Researcher: What surface does this nanobody cover on its target, the enterocin immunity protein from Lactobacillus helveticus?

Modeller: A mostly helical patch, mixing charged and aromatic side chains, with some loop residues nearby. Every binding effect here is a judgement from predicted structures, and neither structures nor effects are measured.

Researcher: These are the sequences, numbered sequentially rather than by an antibody scheme.

Target: MYQEDKNDLKIWLLNNITDLLVDKNTKPEERKVLLNAKHQLETGESANYVCNLIRVGLDPLSWQSKLSKGVTKFHYEIANGARPVSHQGGHLAVQLWA

Starting nanobody: QVQLQESGGGLVQAGGSLRLSCAASGNTRLFNEAGWYRQAPGKEREFVAAIRGNTYTYYADSVKGRFTISRDNAKNTVYLQMNSLKPEDTAVYYCASGFGRYWGQGTQVTVSS

Predicted complex (target, then binder):
């Protein structure tokens, strides 16, 4: 397995989490999930494990229409198996599963 | 596109049980996140329960301990077992997938006192 692909997903996750944590529209329940996800990445957990933490933490909020707009987009990308495929403009692009 | 078909609704007395089924056809990859909403006359649609894969389940507080969601992947079918039914559970129940993006036609559940 190409090592750089695993690092690209971690970078993509961390960039999105960091952006959402500074977004004033991100709600307290969302922040709790995002902070835990960030901590797990920083302590060495795999990107795939952290994607699952985010899915599981945000799913109930999504079903109840309680997600902020930015977190909704992030959750949708993760729920549909998003992963990085390129670097563009300093941000990783994400490919959604067909 | 995924098509969702509910069944199992009906009339039941308070305290009774019903089991709803939701069969998915078409692009069943869109059914990995599946669940149930309900809507009583004159009220807003309300989330009831959801399942991701076979493992992660989520319930509205009003139904926890009384309703159980489960899945049979071989049949592309999700079930809602409803126990200890109350008149307040009376509603049209809709199967949904994709966090409410795709919907079935609904099945009526009526709980008499």
């Amino acid at each position: 397995m190409y090592q750089e692909d695993k690092n690209d997903l971690k970078i993509w996750l961390l960039n999105n989490i960091t952006d959402l944590l500074v977004d004033k529209n991100t709600k307290p329940e969302e922040r709790k999930v995002l902070l835990n996800a960030k901590h797990q990445l920083e302590t060495g957990e795999s990107a795939n494990y952290v994607c699952n933490l985010i899915r599981v933490g945000l799913d109930p909020l999504s079903w109840q229409s309680k997600l902020s707009k930015g977190v909704t987009k992030f959750h949708y990308e993760i729920a549909n198996g998003a992963r990085p495929v390129s670097h563009q403009g300093g941000h990783l692009a994400v490919q959604l599963w067909a | 596109q995924v098509q969702l078909q509910e069944s199992g609704g009906g009339l039941v007395q308070a305290g009774g049980s019903l089991r709803l089924s939701c069969a998915a056809s078409g692009n069943t990859r869109l059914f990995n996140e599946a669940g149930w909403y309900r809507q009583a006359p004159g009220k807003e649609r309300e989330f009831v329960a959801a399942i991701r894969g076979n493992t992660y389940t989520y319930y509205a507080d009003s139904v926890k301990g009384r309703f159980t969601i489960s899945r049979d992947n071989a049949k592309n079918t999700v079930y809602l077992q409803m126990n200890s039914l109350k008149p307040e559970d009376t509603a049209v129940y809709y199967c949904a997938s994709g966090f409410g993006r795709y919907w079935g036609q609904g099945t009526q559940v009526t709980v008499s006192s």

Each round alters the template, the best design so far. What happens with E33D, N54S and T57A?

Modeller: The binder's Glu33, in CDR1, grazes target Trp63 and Ala79, while Asn54 and Thr57 in CDR2 make no lasting contact. The trio is predicted to strengthen binding and becomes the template. Asp33 forms a salt bridge with target Arg55, despite lying near negative Asp59. Binder Arg52 gains a hydrogen bond to target Asn52, though it and binder Tyr58 lose their bonds to Asp59. The new bridge may explain the gain, but no change is tested alone.

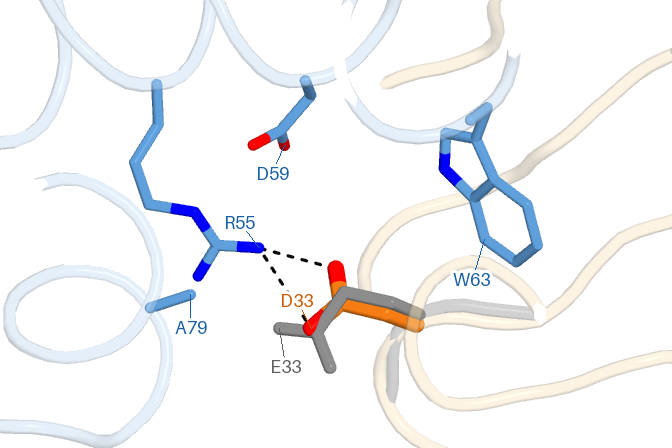
E33D near Arg55, Asp59 and Trp63, with the old side chain gray, the new one orange and target residues blue. Here and below, any dashes link polar atoms that lie close in one sampled model; only those that persist from model to model count as bonds in the text.

Researcher: What about D33E, R52D and Y58P?

Modeller: Binder Asp33 and Arg52 both meet target Arg55, and Tyr58 in CDR2 rests on target Asp59 and Pro60. These changes are predicted to weaken binding greatly, with no reliable placement of the binder. Proline may cost both the ring's packing and the strand's backbone geometry.

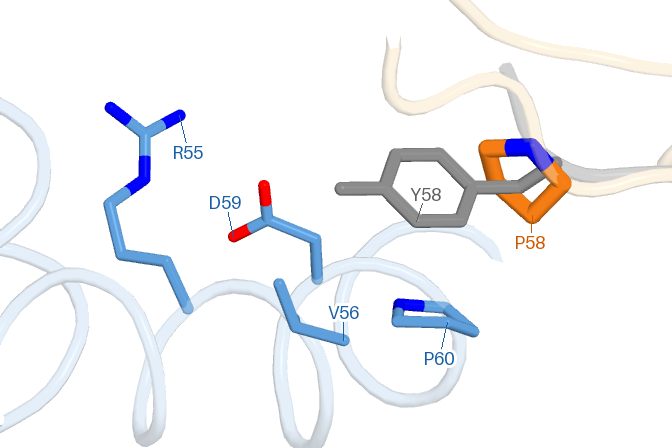
Y58P beside target Asp59 and Pro60.

Researcher: And D33Y, R52T and R101E?

Modeller: Besides the two residues facing target Arg55, this replaces Arg101 in CDR3, which lies against target Tyr76. Binding is predicted to weaken sharply, and the docking is uncertain. Tyrosine cannot form a salt bridge, which may contribute.

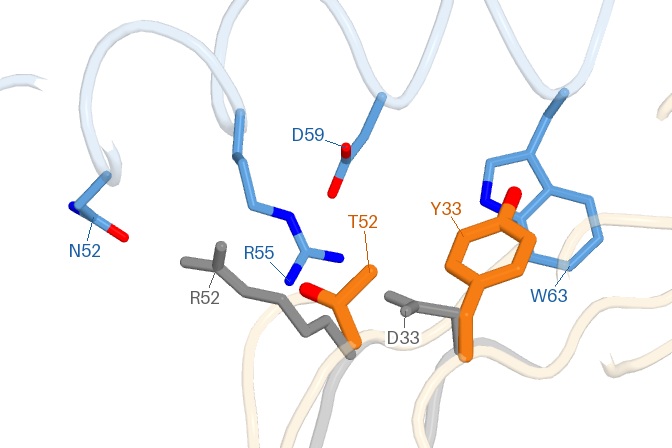
D33Y and R52T near target Asn52, Arg55 and Asp59.

Researcher: How do R29T, D33G and G98T fare?

Modeller: Binder Arg29 in CDR1 brushes target Trp97 and Ala98, Asp33 pairs with Arg55, and Gly98 in CDR3 skims Trp63. Much weaker binding is predicted, without a trustworthy arrangement. The bridging carboxylate is again missing, a plausible cause.

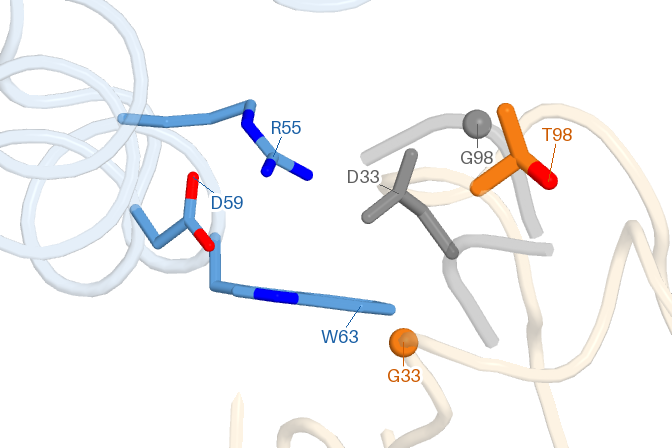
D33G and G98T near target Arg55, Asp59 and Trp63.

Researcher: What of D33Y, R52T and G53L?

Modeller: Binder Asp33 and Arg52 contact target Arg55, while Gly53 in CDR2 has no regular partner. This set is predicted to weaken binding severely. With no dependable complex, the contacts cannot say which change is responsible.

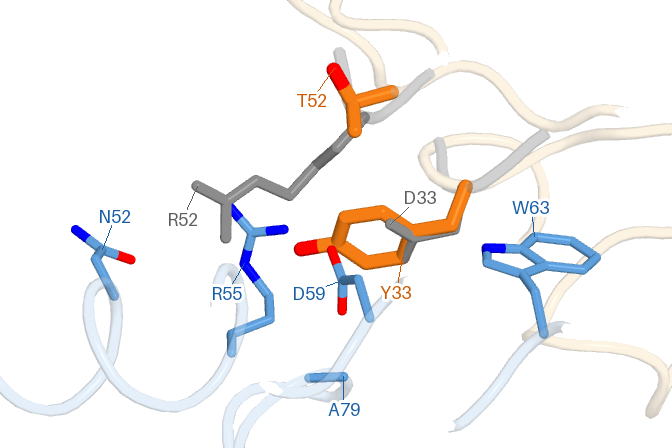
D33Y and R52T beside target Arg55, Asp59 and Trp63.

Researcher: Suppose the changes are D33E, R52S and G98R?

Modeller: They replace the binder's two Arg55 contacts and the glycine next to target Trp63. The prediction is a large weakening of binding. Yet Glu33 keeps the salt bridge, and Ser52 hydrogen-bonds to Arg55. Binder Arg98 engages target Asp59, Trp63 and His75, though close to positive Arg55. Meanwhile binder Phe99 gains Tyr76 but loses its packing on Asp59, Ser62 and Trp63. The long arginine may displace that ring, at a cost the new polar bonds do not repay.

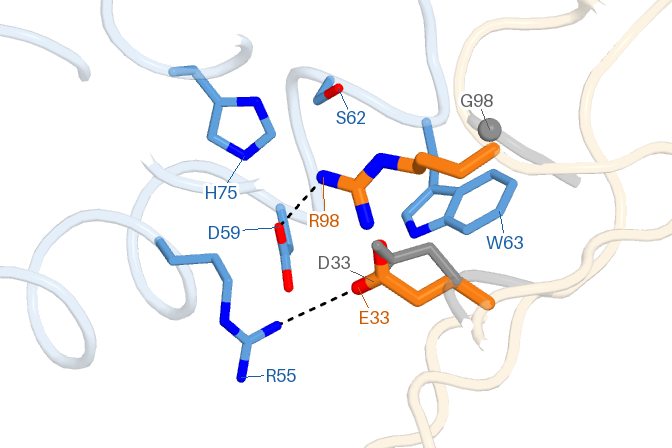
D33E and G98R among target Arg55, Asp59, Trp63 and His75.

Researcher: What about R52Y, F99V and R101T?

Modeller: Binder Arg52 lies along target Arg55, Arg101 meets Tyr76, and Phe99 in CDR3 nestles among Asp59, Ser62, Trp63 and His75. Binding is predicted to weaken greatly, with no settled orientation. Valine is probably too small to cover what the ring does.

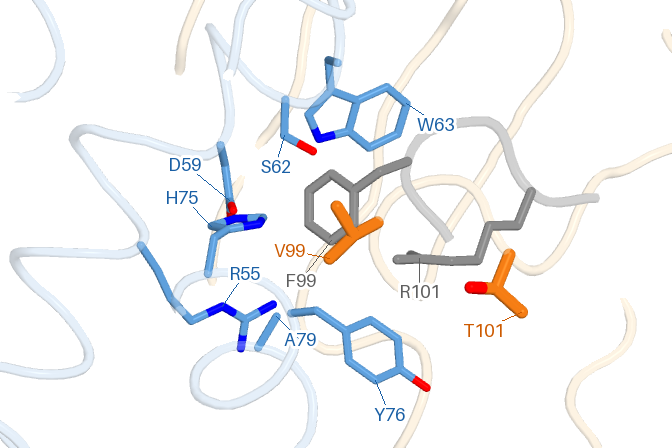
F99V and R101T near target Trp63, His75 and Tyr76.

Researcher: And R52W, A96S and G98W?

Modeller: Binder Arg52 contacts target Asn52 and Arg55, while Ala96 and Gly98 in CDR3 lightly touch Trp63. The combination is predicted to weaken binding drastically and yields no credible fit. Two added tryptophans may crowd the interface.

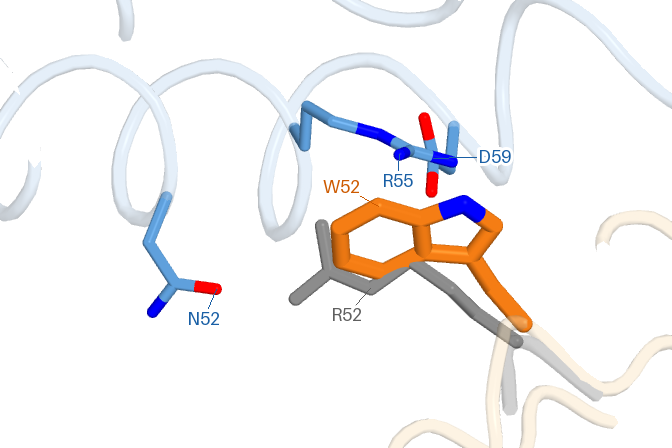
R52W beside target Asn52, Arg55 and Asp59.

Researcher: What comes of R52T, G53L and G98A?

Modeller: Binder Arg52 bonds to target Asn52 but puts positive charge beside Arg55. Gly53 has no regular contact, and Gly98 skims Trp63. Together the changes are predicted to strengthen binding, and all three enter the template. Thr52 just brushes Arg55 and Asp59, Leu53 finds no steady partner, and Ala98 grazes Trp63 and Tyr76. Binder Tyr58 regains its hydrogen bond to Asp59.

Less charge repulsion may help, though every earlier replacement of Arg52 fares badly in other company. Round five shares R52T and G53L, which casts suspicion on its D33Y, although Ala98 could also account for the difference.

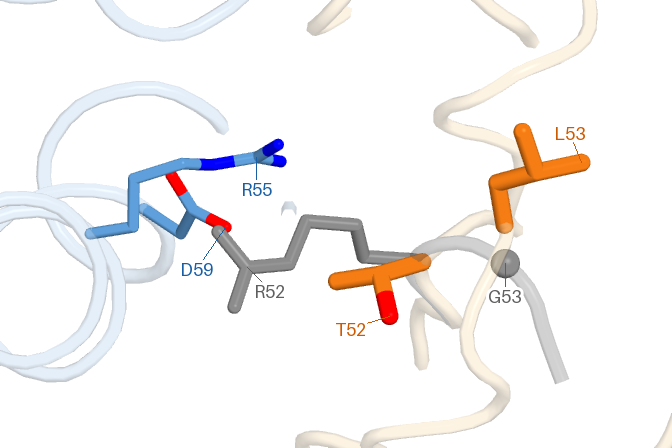
R52T and G53L near target Arg55 and Asp59.

Researcher: How about Y56W, A96W and F99W?

Modeller: Binder Tyr56 in CDR2 leans on target Val56, Ala96 borders Trp63, and Phe99 now reaches Tyr76 and Ala79 as well as its earlier partners. Far weaker binding is predicted, with the docking unresolved. Larger rings may not fit these spaces.

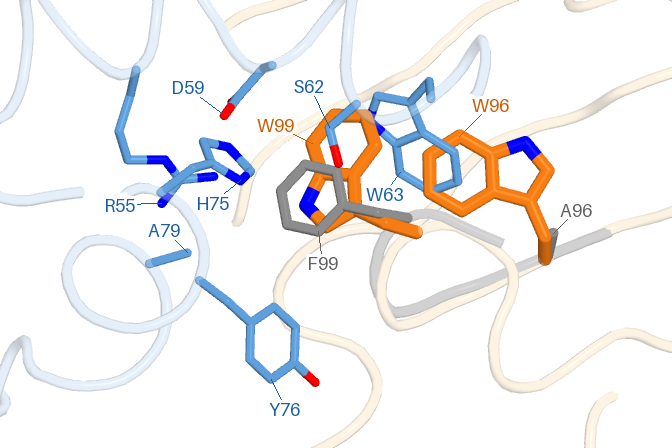
F99W and A96W near target Trp63, His75 and Tyr76.

Researcher: What do D33E, S97L and G100K do?

Modeller: Binder Asp33 bridges to target Arg55, and Ser97 and Gly100 in CDR3 graze Trp63. The set is predicted to weaken binding, and the nanobody shifts. Glu33 trades Arg55 for packing and a hydrogen bond on Trp63. Lys100 bonds to target Ser65 and the Ser62 backbone, while Leu97 has no lasting contact. Binder Thr52, Tyr56 and Tyr58 move onto Trp63, but framework Tyr37 loses its hold there and Tyr58 its bond to Asp59. The new contacts seem a poor exchange for the old.

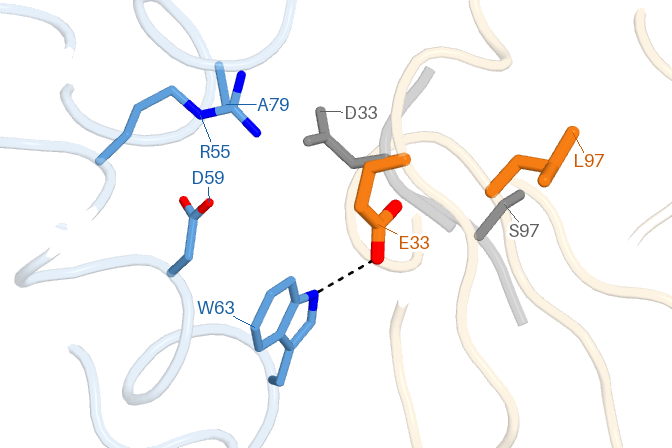
D33E and S97L near target Arg55, Asp59 and Trp63.

Researcher: And D33Y, Y56L and F99N?

Modeller: These binder positions supply the bridge to target Arg55, the cover on Val56 and the ring against Trp63. Binding is predicted to weaken steeply, and no convincing complex emerges. Small, polar asparagine probably suits the aromatic surroundings poorly.

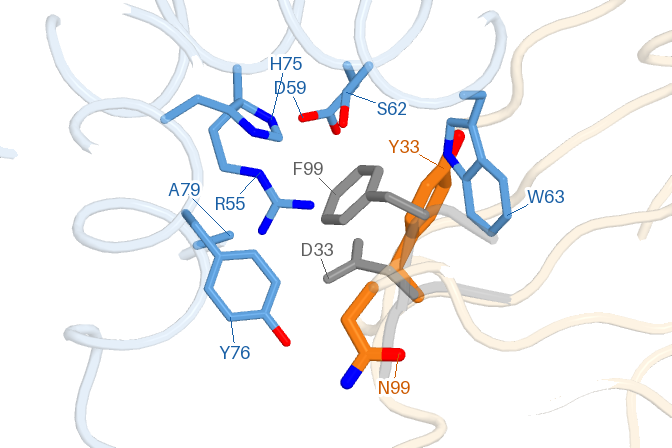
F99N and D33Y near target Arg55, Trp63 and His75.

Researcher: What happens with S54H, S97W and F99Q?

Modeller: Binder Ser54 brushes target Gln95 and Trp97, Ser97 skims Trp63, and Phe99 sits between Trp63 and His75. A large weakening of binding is predicted, with uncertain placement. Asp33 remains, so it is evidently not enough when the ring goes and bulk arrives nearby.

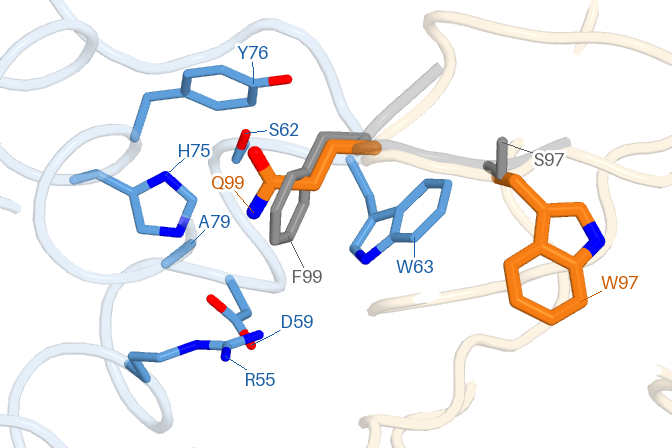
F99Q and S97W near target Trp63, His75 and Tyr76.

Researcher: What about D33W, A34I and T55L?

Modeller: Binder Asp33 pairs with target Arg55, neighbouring Ala34 grazes Trp63, and Thr55 in CDR2 has no steady contact. These are predicted to weaken binding heavily, leaving no reliable fit. Hydrophobic bulk seems an unlikely substitute for a charge pair.

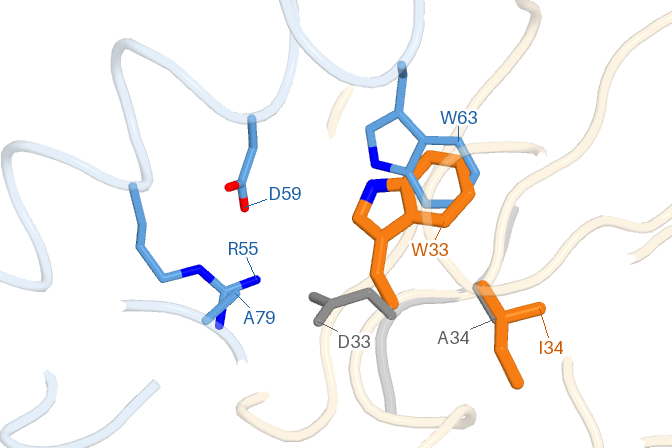
D33W and A34I near target Arg55 and Trp63.

Researcher: And D33S, Y58V and F99V?

Modeller: Binder Asp33 holds target Arg55, Tyr58 engages Asp59 and Pro60, and Phe99 packs beside Trp63. The prediction is much weaker binding, with no clear docking. Losing a charge and two rings at once probably leaves too little to hold on with.

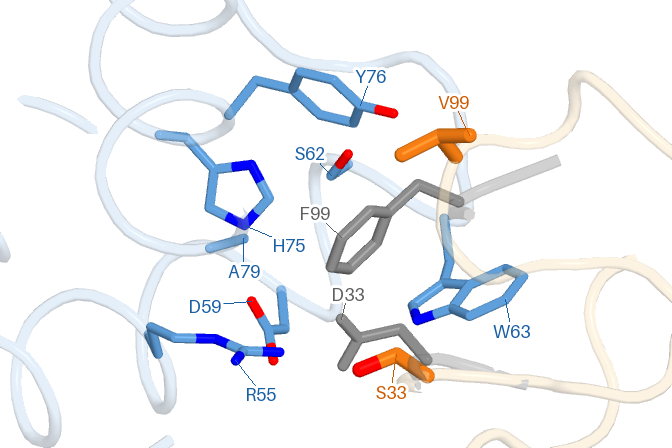
F99V and D33S near target Arg55, Asp59 and Trp63.

Researcher: How do G35P, Y56E and F99L fare?

Modeller: Binder Gly35 in CDR1 borders target Trp63, Tyr56 covers Val56, and Phe99 touches both helical stretches. Binding is predicted to weaken greatly, and the arrangement is doubtful. Leucine lacks a flat face, glutamate suits valine poorly, and proline may distort the strand, so any could be responsible.

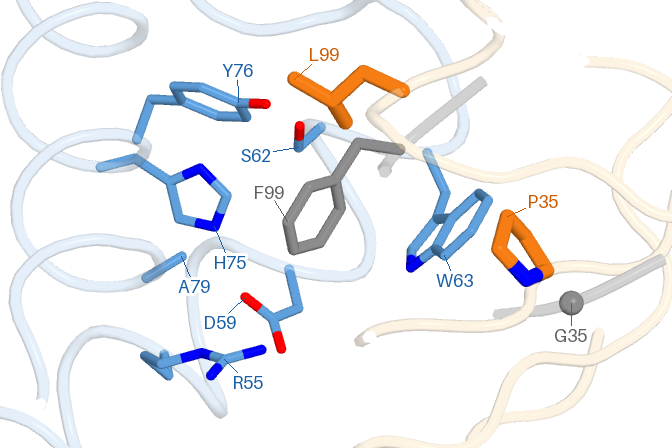
F99L and G35P near target Trp63 and His75.

Researcher: What of D33Y, A34P and S97Y?

Modeller: Binder Asp33 bridges to target Arg55, while Ala34 and Ser97 lightly touch Trp63. This set is predicted to weaken binding sharply, without a dependable complex. The lost charge and crowding around Trp63 are both plausible causes.

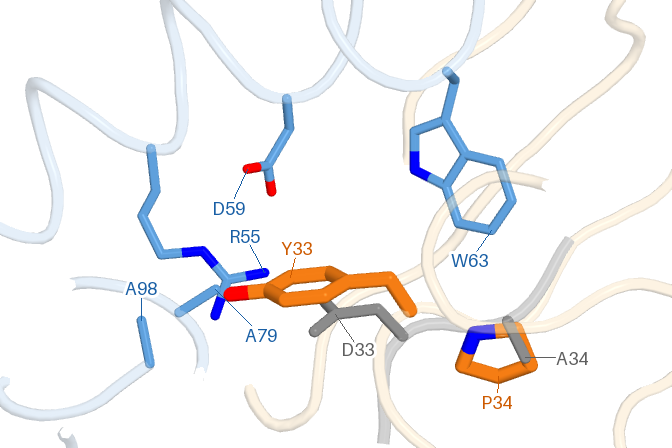
D33Y and A34P near target Arg55, Asp59 and Trp63.

Researcher: Which design is best overall?

Modeller: The round nine template, carrying E33D, R52T, G53L, N54S, T57A and G98A. It is predicted to bind far more strongly than the start, with a confidently modelled interface.

Its sequence is: QVQLQESGGGLVQAGGSLRLSCAASGNTRLFNDAGWYRQAPGKEREFVAAITLSTYAYYADSVKGRFTISRDNAKNTVYLQMNSLKPEDTAVYYCASAFGRYWGQGTQVTVSS

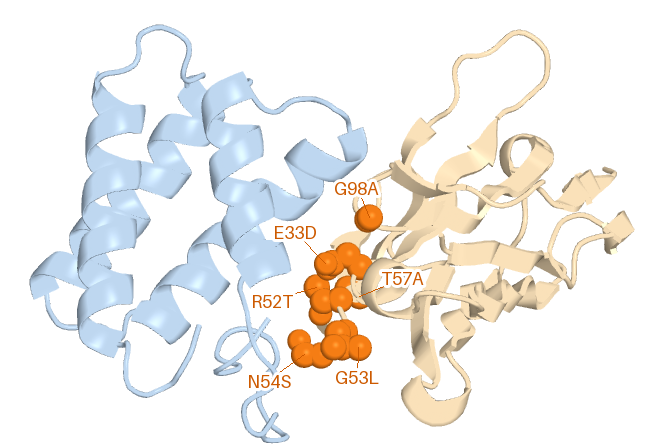
The final complex, with the target pale blue, the binder pale orange and side chains that differ from the start as orange spheres.

Researcher: So what does this target want from a binder?

Modeller: The predictions favor surrounding target Trp63 with binder Tyr37, Phe47, Ala50 and Phe99, the last also reaching toward His75 and Tyr76. They favor a short acid, Asp33, opposite target Arg55, with small, neutral Thr52 nearby. Binder Tyr58 supplies a ring and a hydrogen bond at target Asp59 and Pro60, Tyr56 covers Val56, and Arg101 rests on Tyr76.

Because changes always come in threes, individual preferences remain inferences. Still, the predictions argue against removing the acid at binder position 33, replacing Phe99 or either tyrosine at 56 and 58, and putting proline or bulky side chains into the small positions bordering Trp63.